Interviewer: The target is a winged helix-turn-helix domain-containing protein from Eubacteriales: MFGPLILYPERRSAVLNNTPLSLTPTEFDFLTYLVEHQDRAVSRDELLKNLWQYNWQADTRAADDLVKRLRRKLRECKSSVRIETVWGFGFRLEKESVS

The starting nanobody, numbered sequentially along its chain, is: QVQLVESGGGLVQPGGSLRLSCAASGSNSRPYVQGWYRQAPGKQRELVAHIFIYGNTRYADSVKGRFTISRDNAKNTVYLQMNSLKPEDTAVYYCNEDRVIIWADDGTRYDEGGSWGQGTQVTVSS

Computed backbone of the complex, before any changes:
């Protein structure tokens, strides 16, 4: 069993396995969007389009760069939470990678 | 602090429709999730529908295809359009909002101590 991912949208803060994640506001919004849509993959275009309404400024490379940073932070927490690439499309959030 | 006021309940015949409204006041920030729950006499409160900060929606299986949740951010109001009503939809309907997301291995849940309205009665009877 792993500890939960807890998101506090008002403060744009997150806790994973009882450990605070140091996220930028943009990283928080991206992660929250993926949790909201956890049942499917989310395209790069959808992410850019919806996150611009929340002060996200990017082309498609910015989305890839943001995912790279989020993956590093999740890995540093030894988390079972992963962001998977759906090649040619976008990203999907996954949990419970038991090892 | 947020105050939630439900309206639009009433008595309706089976097969009929009602639209519930939930007006929010007292906060400048949007919650992560807003929704409708219902409680029939002698039963536990159950989820009816959620609408999330980025617009995604989720429904209880018992209401899918019949109920639609929507939101007007300019009016700080969440709606529940209820079509094809059945006697088993009879309940007090509560609107709710939560500002915390808990994503765990046993599912996603939201802070149960979030803001609640006082409820509006829906009665479906011939």
């Amino acid at each position: 069993m792993f500890g939960p991912l807890i998101l506090y949208p008002e403060r744009r803060s997150a806790v994973l396995n009882n450990t605070p994640l140091s996220l930028t506001p943009t990283e928080f919004d991206f992660l929250t969007y993926l949790v909201e849509h956890q049942d499917r993959a989310v395209s790069r275009d959808e992410l850019l389009k919806n996150l611009w309404q929340y002060n996200w400024q990017a082309d498609t490379r910015a989305a890839d760069d943001l995912v790279k940073r989020l993956r590093r932070k999740l890995r540093e927490c030894k988390s079972s939470v992963r962001i998977e690439t759906v090649w040619g499309f976008g990203f999907r959030l996954e949990k419970e990678s038991v090892s | 602090q947020v105050q939630l006021v439900e309206s639009g309940g009433g008595l309706v015949q089976p097969g009929g429709s009602l639209r519930l409204s939930c007006a929010a006041s007292g906060s400048n920030s949007r919650p992560y999730v807003q929704g409708w729950y219902r409680q029939a006499p002698g039963k536990q409160r159950e989820l009816v529908a959620h609408i999330f900060i980025y617009g995604n929606t989720r429904y209880a299986d018992s209401v899918k295809g019949r109920f639609t949740i929507s939101r007007d951010n300019a009016k700080n109001t969440v709606y529940l359009q209820m079509n094809s009503l059945k006697p088993e939809d009879t309940a007090v309907y509560y609107c709710n909002e939560d500002r915390v997301i808990i994503w765990a291995d046993d599912g996603t849940r939201y802070d149960e101590g979030g803001s609640w309205g006082q409820g509006t009665q829906v009665t479906v009877s011939s």

Designer: Every structure and binding change here is computed by a model, not measured.

Interviewer: Might a candidate with I102Y and W103Y in the binder be expected to bind more poorly?

Designer: Yes, poorer binding is expected. Both replacements put tyrosine into CDR3, but neither this candidate nor the start docks reliably, so contacts can't explain the drop.

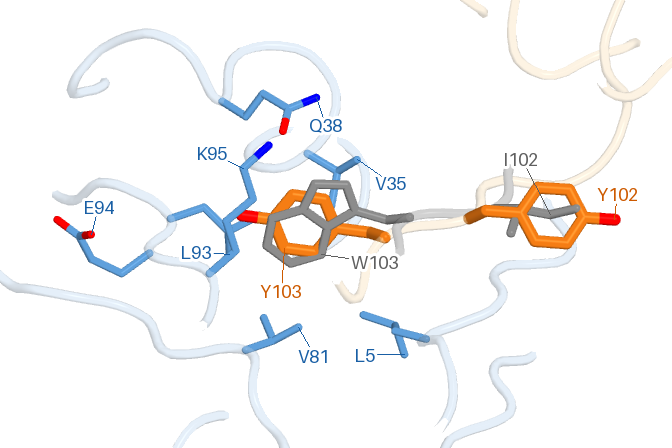
Binder replacements I102Y and W103Y near target L5, V35 and L93, with old side chains gray, new ones orange and target residues blue. Only one of the repeated predictions is pictured each time, with dashes for its possible hydrogen bonds; some don't hold up in repeat predictions, and the text doesn't count them.

Interviewer: Is it a worse binder after Y54V and W103Q?

Designer: Yes, it is predicted to bind worse. CDR2 and CDR3 each lose an aromatic ring, and the placement stays uncertain.

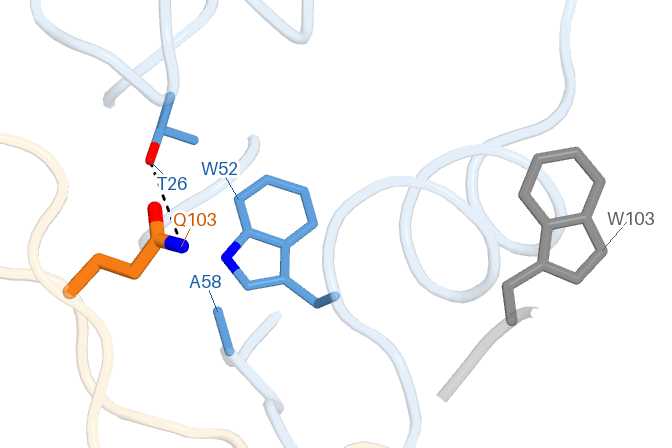
W103Q in an overlay, with target T26, W52 and A58.

Interviewer: Say whether N56F with D105E raises binding.

Designer: It doesn't; it lowers predicted binding. CDR2 gains a ring and CDR3 a longer acid, with no trustworthy interface to interpret.

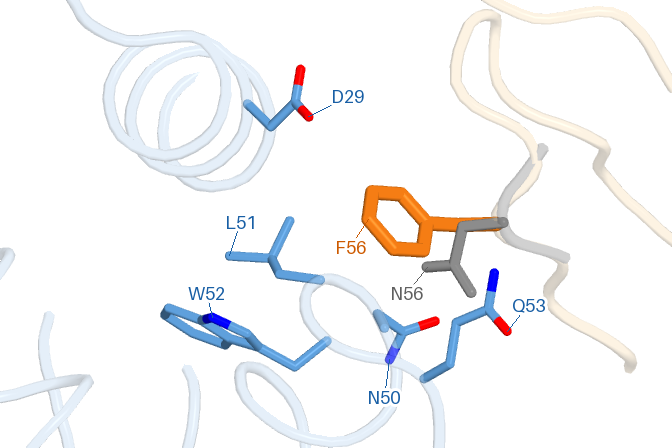
N56F in an overlay, with target L51, W52 and Q53.

Interviewer: Should I expect R30I, Y32F and I102A to leave binding intact, or change it?

Designer: Expect a change for the worse. CDR1 becomes greasier and a CDR3 side chain shrinks, but the binder still doesn't settle.

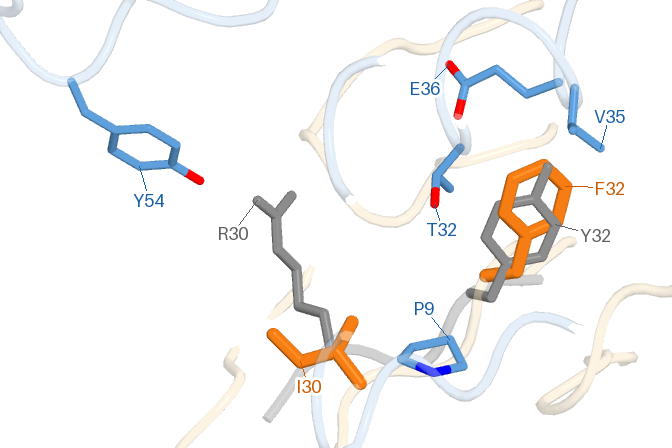
R30I and Y32F, with target P9, V35 and E36.

Interviewer: Can I order I53T with N56R without worrying about losing binding?

Designer: No, predicted binding drops. These make CDR2 more polar and more positive, without yielding a dependable pose.

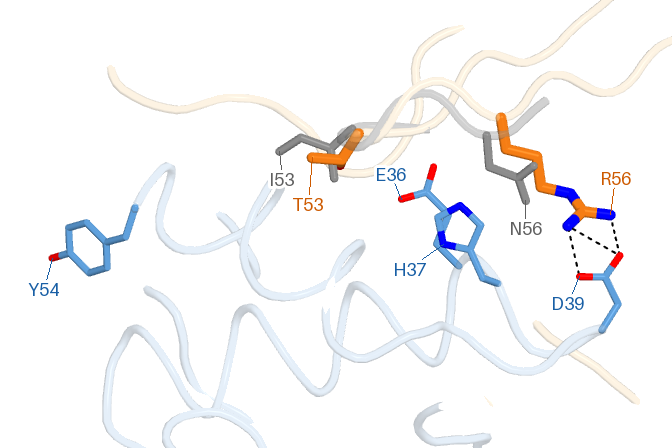
I53T and N56R, with target E36, H37 and D39.

Interviewer: Might Y32L, I101Y and T108S weaken binding?

Designer: Yes, weaker binding is expected. CDR1 gives up a ring, while CDR3 gains one and loses a methyl group. The docking is too uncertain to say which matters.

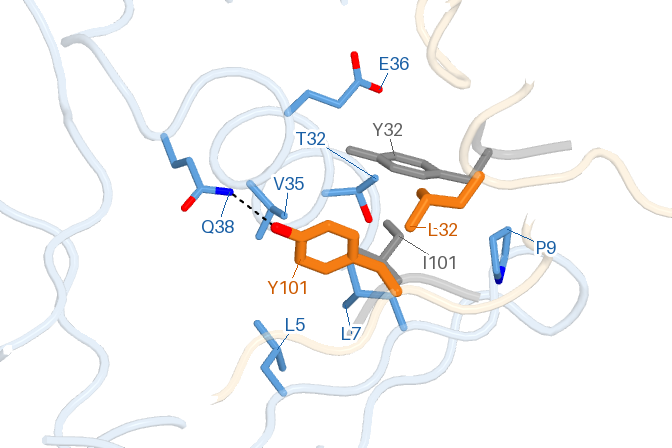
Y32L and I101Y, with target L7, P9 and V35.

Interviewer: Does it bind worse after G55A, R99P and D105Y?

Designer: Yes, in the prediction. Alanine and proline restrict the CDR2 and CDR3 backbones, and tyrosine displaces a charge, but no clear pose emerges. The start remains the baseline.

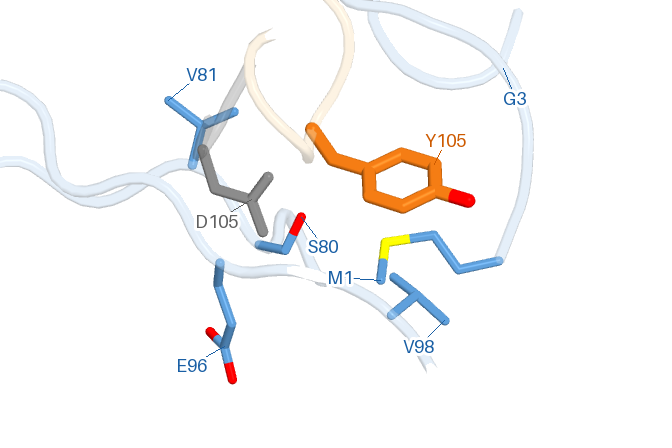
D105Y in an overlay, with target G3, S80 and V81.

Interviewer: Say whether Y32K, D98E and R109K raise binding.

Designer: They do, by a large predicted margin, and a confident pose appears. In CDR3, E98 forms a salt bridge with target R11, perhaps helped by its extra reach, though it also rests against the like-charged target E10. Binder K109 lies against target V35 and hydrogen-bonds to the backbone of E36. K32, in CDR1, has no lasting contact. The credit can't be divided, and all three enter the baseline.

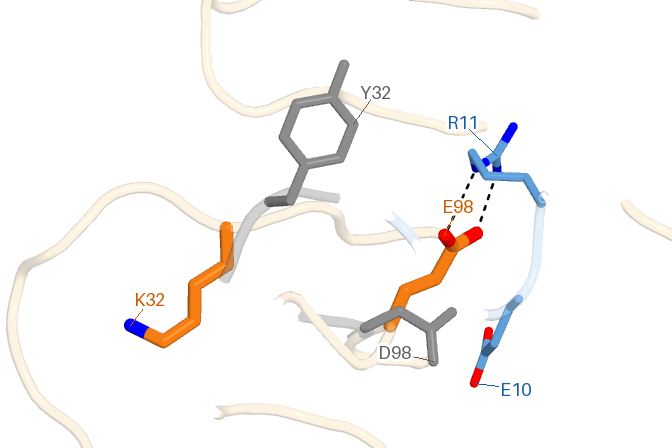
Y32K and D98E in an overlay, with target E10 and R11.

Interviewer: Should I expect F52N and I101P to preserve binding, or change it?

Designer: Expect it to become far worse, with no reliable pose left. In the baseline, F52 in CDR2 lies against target R11, while I101 pairs its backbone with target L7 and touches L7 and P9. Proline has no amide hydrogen for such strand pairing, and asparagine lacks the ring's broad surface. Either could be responsible.

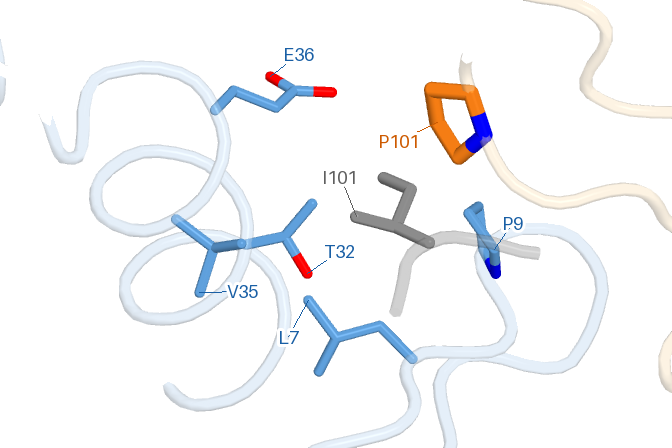
I101P overlaid on the baseline pose, with target L7, P9 and V35.

Interviewer: Can I order R30V with A104Y without losing binding?

Designer: Yes, predicted binding improves. Binder A104 only grazes target P4 and K95, whereas tyrosine sits against P4, a good surface for an aromatic ring. Position 30 has no stable contact before or after. Nearby, binder P31 gains a backbone hydrogen bond to target Y8, binder V33 moves from Y8 to R11, and binder I53 leaves target I6. Both replacements carry forward.

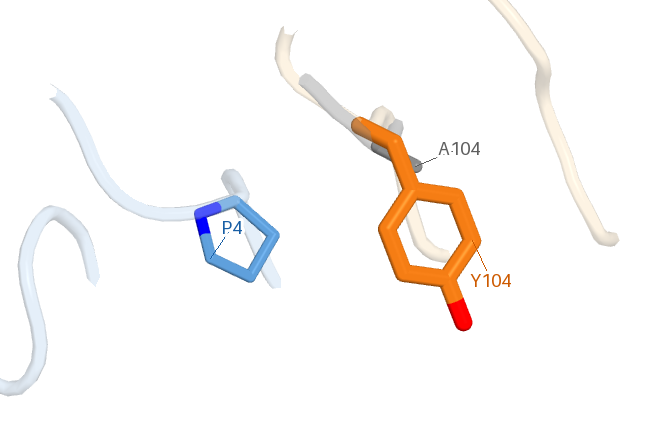
A104Y, with target P4.

Interviewer: Might W103L with G107M be expected to bind more poorly?

Designer: No; the model expects better binding. Binder L103 keeps tryptophan's backbone pairing with target L5 and its packing on L5, V35 and V81, but gives up Q38, L93 and K95. Where G107 only brushes target Q38, methionine covers V81, L93, E94 and K95, and its backbone hydrogen-bonds to Q38. Two flexible hydrophobic side chains may fill this patch better than one large ring. The pair joins the baseline.

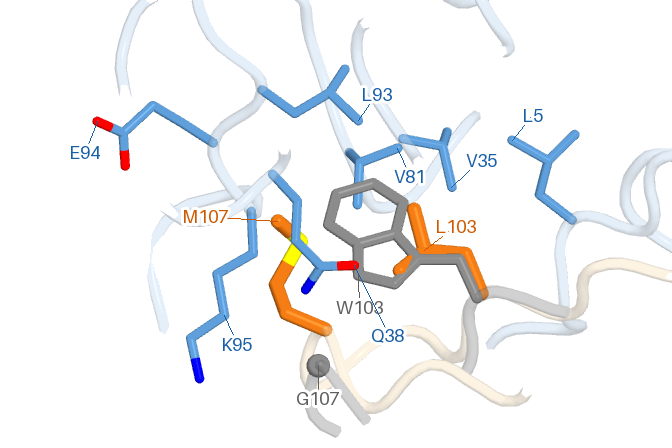
W103L and G107M, with target L5, V35, V81 and L93.

Interviewer: Is it a worse binder than the baseline after K32Y, M107G and K109Y?

Designer: Yes, far worse by prediction. Glycine loses all of methionine's contacts, and Y109 loses lysine's hydrogen bonds to the backbone of target V35 and E36. Binder Y32 does reach target P9 and E36, where lysine only skims Y8, but the pose shifts and binder V33 and H50 let go of target R11. Losing two CDR3 anchors plausibly outweighs the gains.

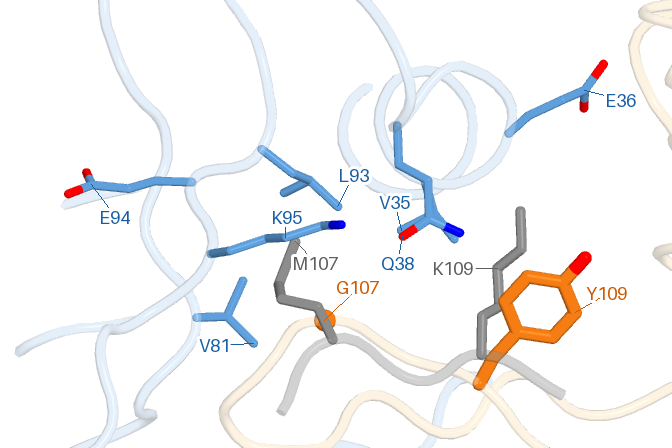
M107G and K109Y, with target V35, E36, Q38 and L93.

Interviewer: Say whether R99G with L103N raises binding.

Designer: It doesn't; predicted binding falls sharply and the pose becomes uncertain. Binder R99 lies against target P9 and makes a salt bridge with E36, which glycine cannot do. Asparagine brings a polar amide to the spot where leucine meets the greasy target L5, V35 and V81. Both look costly.

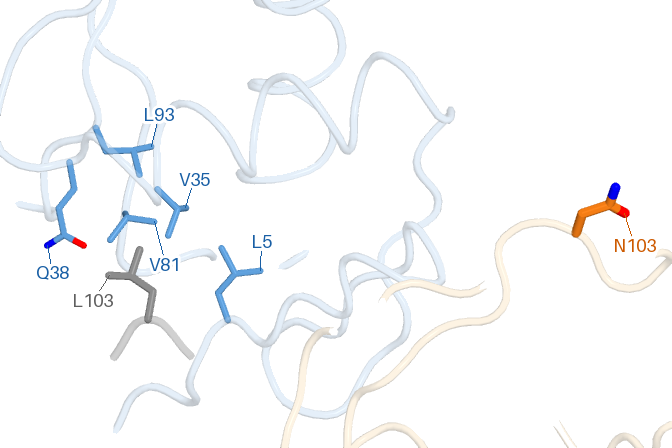
L103N overlaid on the baseline pose, with target L5, V35 and V81.

Interviewer: Should I expect I53V and I101E to leave binding intact?

Designer: No, expect a large loss, and no dependable pose. Valine shortens the CDR2 side chain that now rests on target Y8. Glutamate puts a charge where I101 meets the nonpolar target L7 and P9. That seems the harsher replacement, though it isn't tested alone.

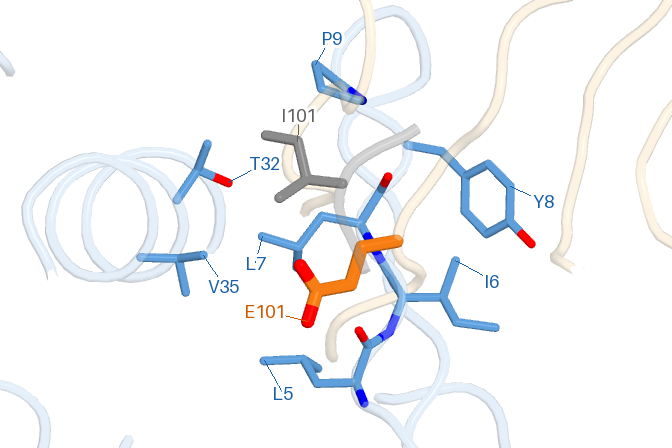
I101E overlaid on the baseline pose, with target L7, Y8 and P9.

Interviewer: Can I order V33L with V100L without worrying?

Designer: No, predicted binding drops steeply and the docking becomes unreliable. In the baseline, V33 touches target R11 and V100 touches target Y8. Leucine is also hydrophobic, but longer and differently branched, so at least one site may be too tight for it.

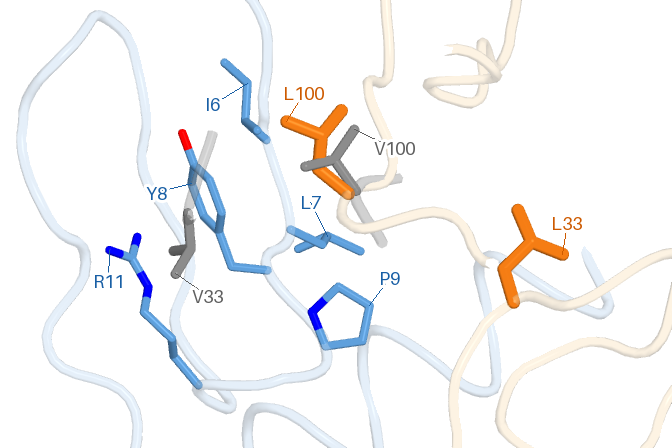
V33L and V100L, with target Y8 and R11.

Interviewer: Might D105P with G113E bind more poorly?

Designer: No; better binding is predicted. Binder D105 touches only target S80, while proline adds F2 and G3. Its nonpolar ring suits that surface and may steady CDR3. Position 113 stays without a lasting contact, and binder I102 leaves target I6. The contacts point to proline, though the two aren't separated. Both enter the baseline.

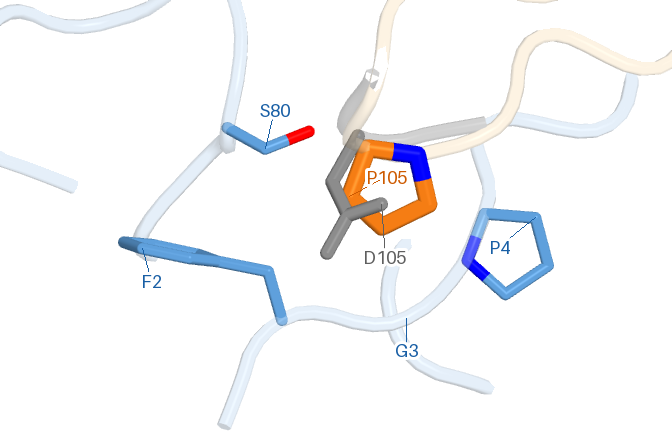
D105P, with target F2, G3 and S80.

Interviewer: Is it a worse binder after R99K and V100T?

Designer: Yes, it is modelled to bind worse. Binder K99 still touches target P9 and gains a backbone hydrogen bond to E10, but the salt bridge with E36 disappears, so charge alone seems insufficient. T100 stays on target Y8 with a more polar surface. Binder K109 also loses its hydrogen bond to target V35.

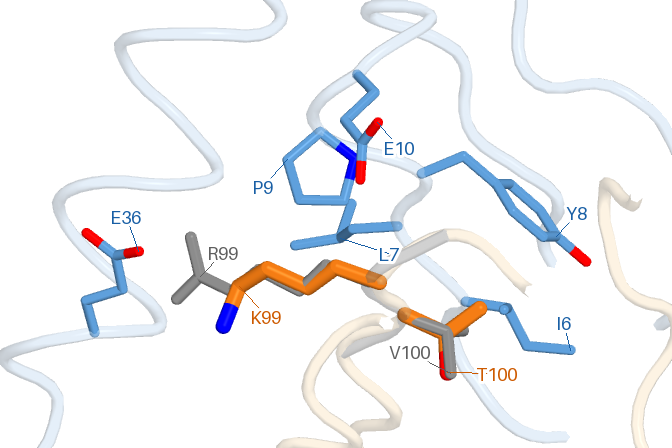
R99K and V100T, with target Y8, P9, E10 and E36.

Interviewer: Say whether I53E with M107F raises binding.

Designer: It doesn't; it greatly lowers predicted binding. Binder F107 keeps methionine's contacts, but E53 loses isoleucine's hold on target Y8, and CDR1 loses contacts with target I6, Y8 and R11. I suspect a charge is unwelcome beside the Y8 ring, although phenylalanine may contribute.

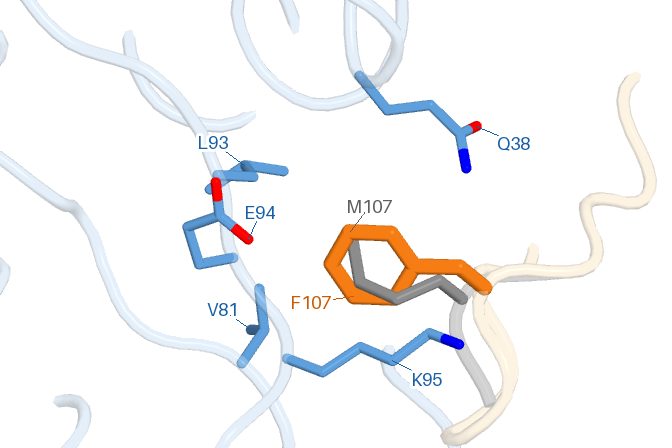
M107F, with target Q38, V81, L93 and K95.

Interviewer: Should I expect L103W, P105G and K109R to leave binding intact, or change it?

Designer: Expect a change for the worse. Binder W103 adds target L93 and a hydrogen bond to Q38, but binder M107 loses V81, L93 and K95, suggesting the two compete for space. G105 gives up proline's contacts and only grazes target K95. R109 touches target V35 and E36 without lysine's hydrogen bonds to their backbone.

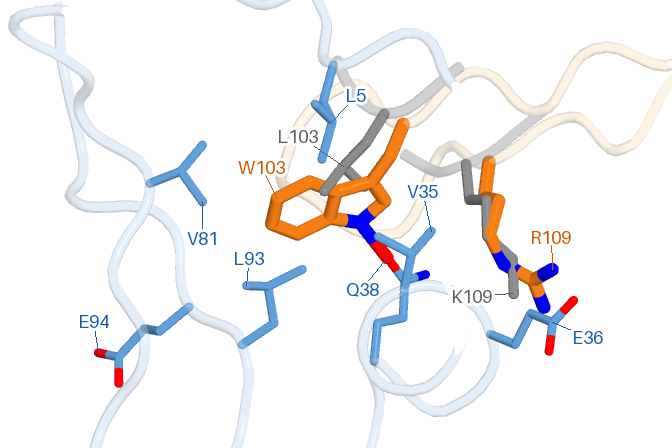
L103W and K109R, with target V35, E36, V81 and L93.

Interviewer: Which design comes out best?

Designer: The baseline carrying R30V, Y32K, D98E, W103L, A104Y, D105P, G107M, R109K and G113E. It has a confident modelled interface and is predicted to bind far better than the start: QVQLVESGGGLVQPGGSLRLSCAASGSNSVPKVQGWYRQAPGKQRELVAHIFIYGNTRYADSVKGRFTISRDNAKNTVYLQMNSLKPEDTAVYYCNEERVIILYPDMTKYDEEGSWGQGTQVTVSS

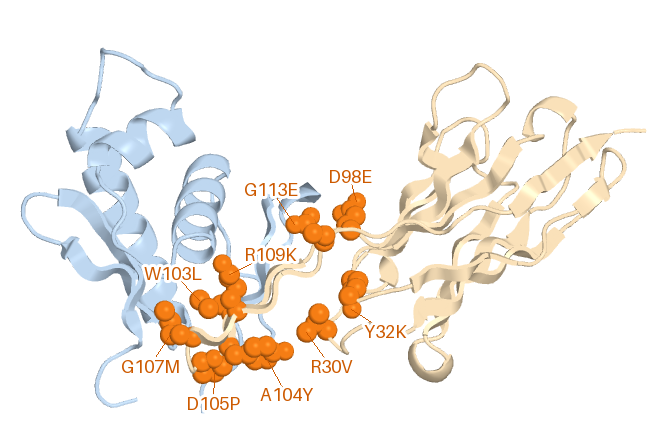
The final complex, with the target pale blue, the binder pale orange and side chains that differ from the start as orange spheres.

Interviewer: What does this target want from a binder?

Designer: The predictions favor a CDR3 that pairs with the target's L5 to Y8 strand through the backbones of binder I101 and L103, both with hydrophobic side chains. They favor leucine at 103 together with methionine at 107 over target V35, V81 and L93, and rings at 104 and 105 against target P4 and F2.

For polar contacts, they favor binder E98 facing target R11, R99 facing E36, and K109 reaching the backbone of V35 and E36. Binder V33, H50 and F52 surround target R11, while I53 and V100 rest on Y8.

They disfavor proline or charge at binder 101, charge at 53, a polar residue at 103, tryptophan there beside M107, glycine at 99, 105 or 107, and enlarging valines 33 and 100 together. Because the replacements come in groups, each single-position preference remains an inference.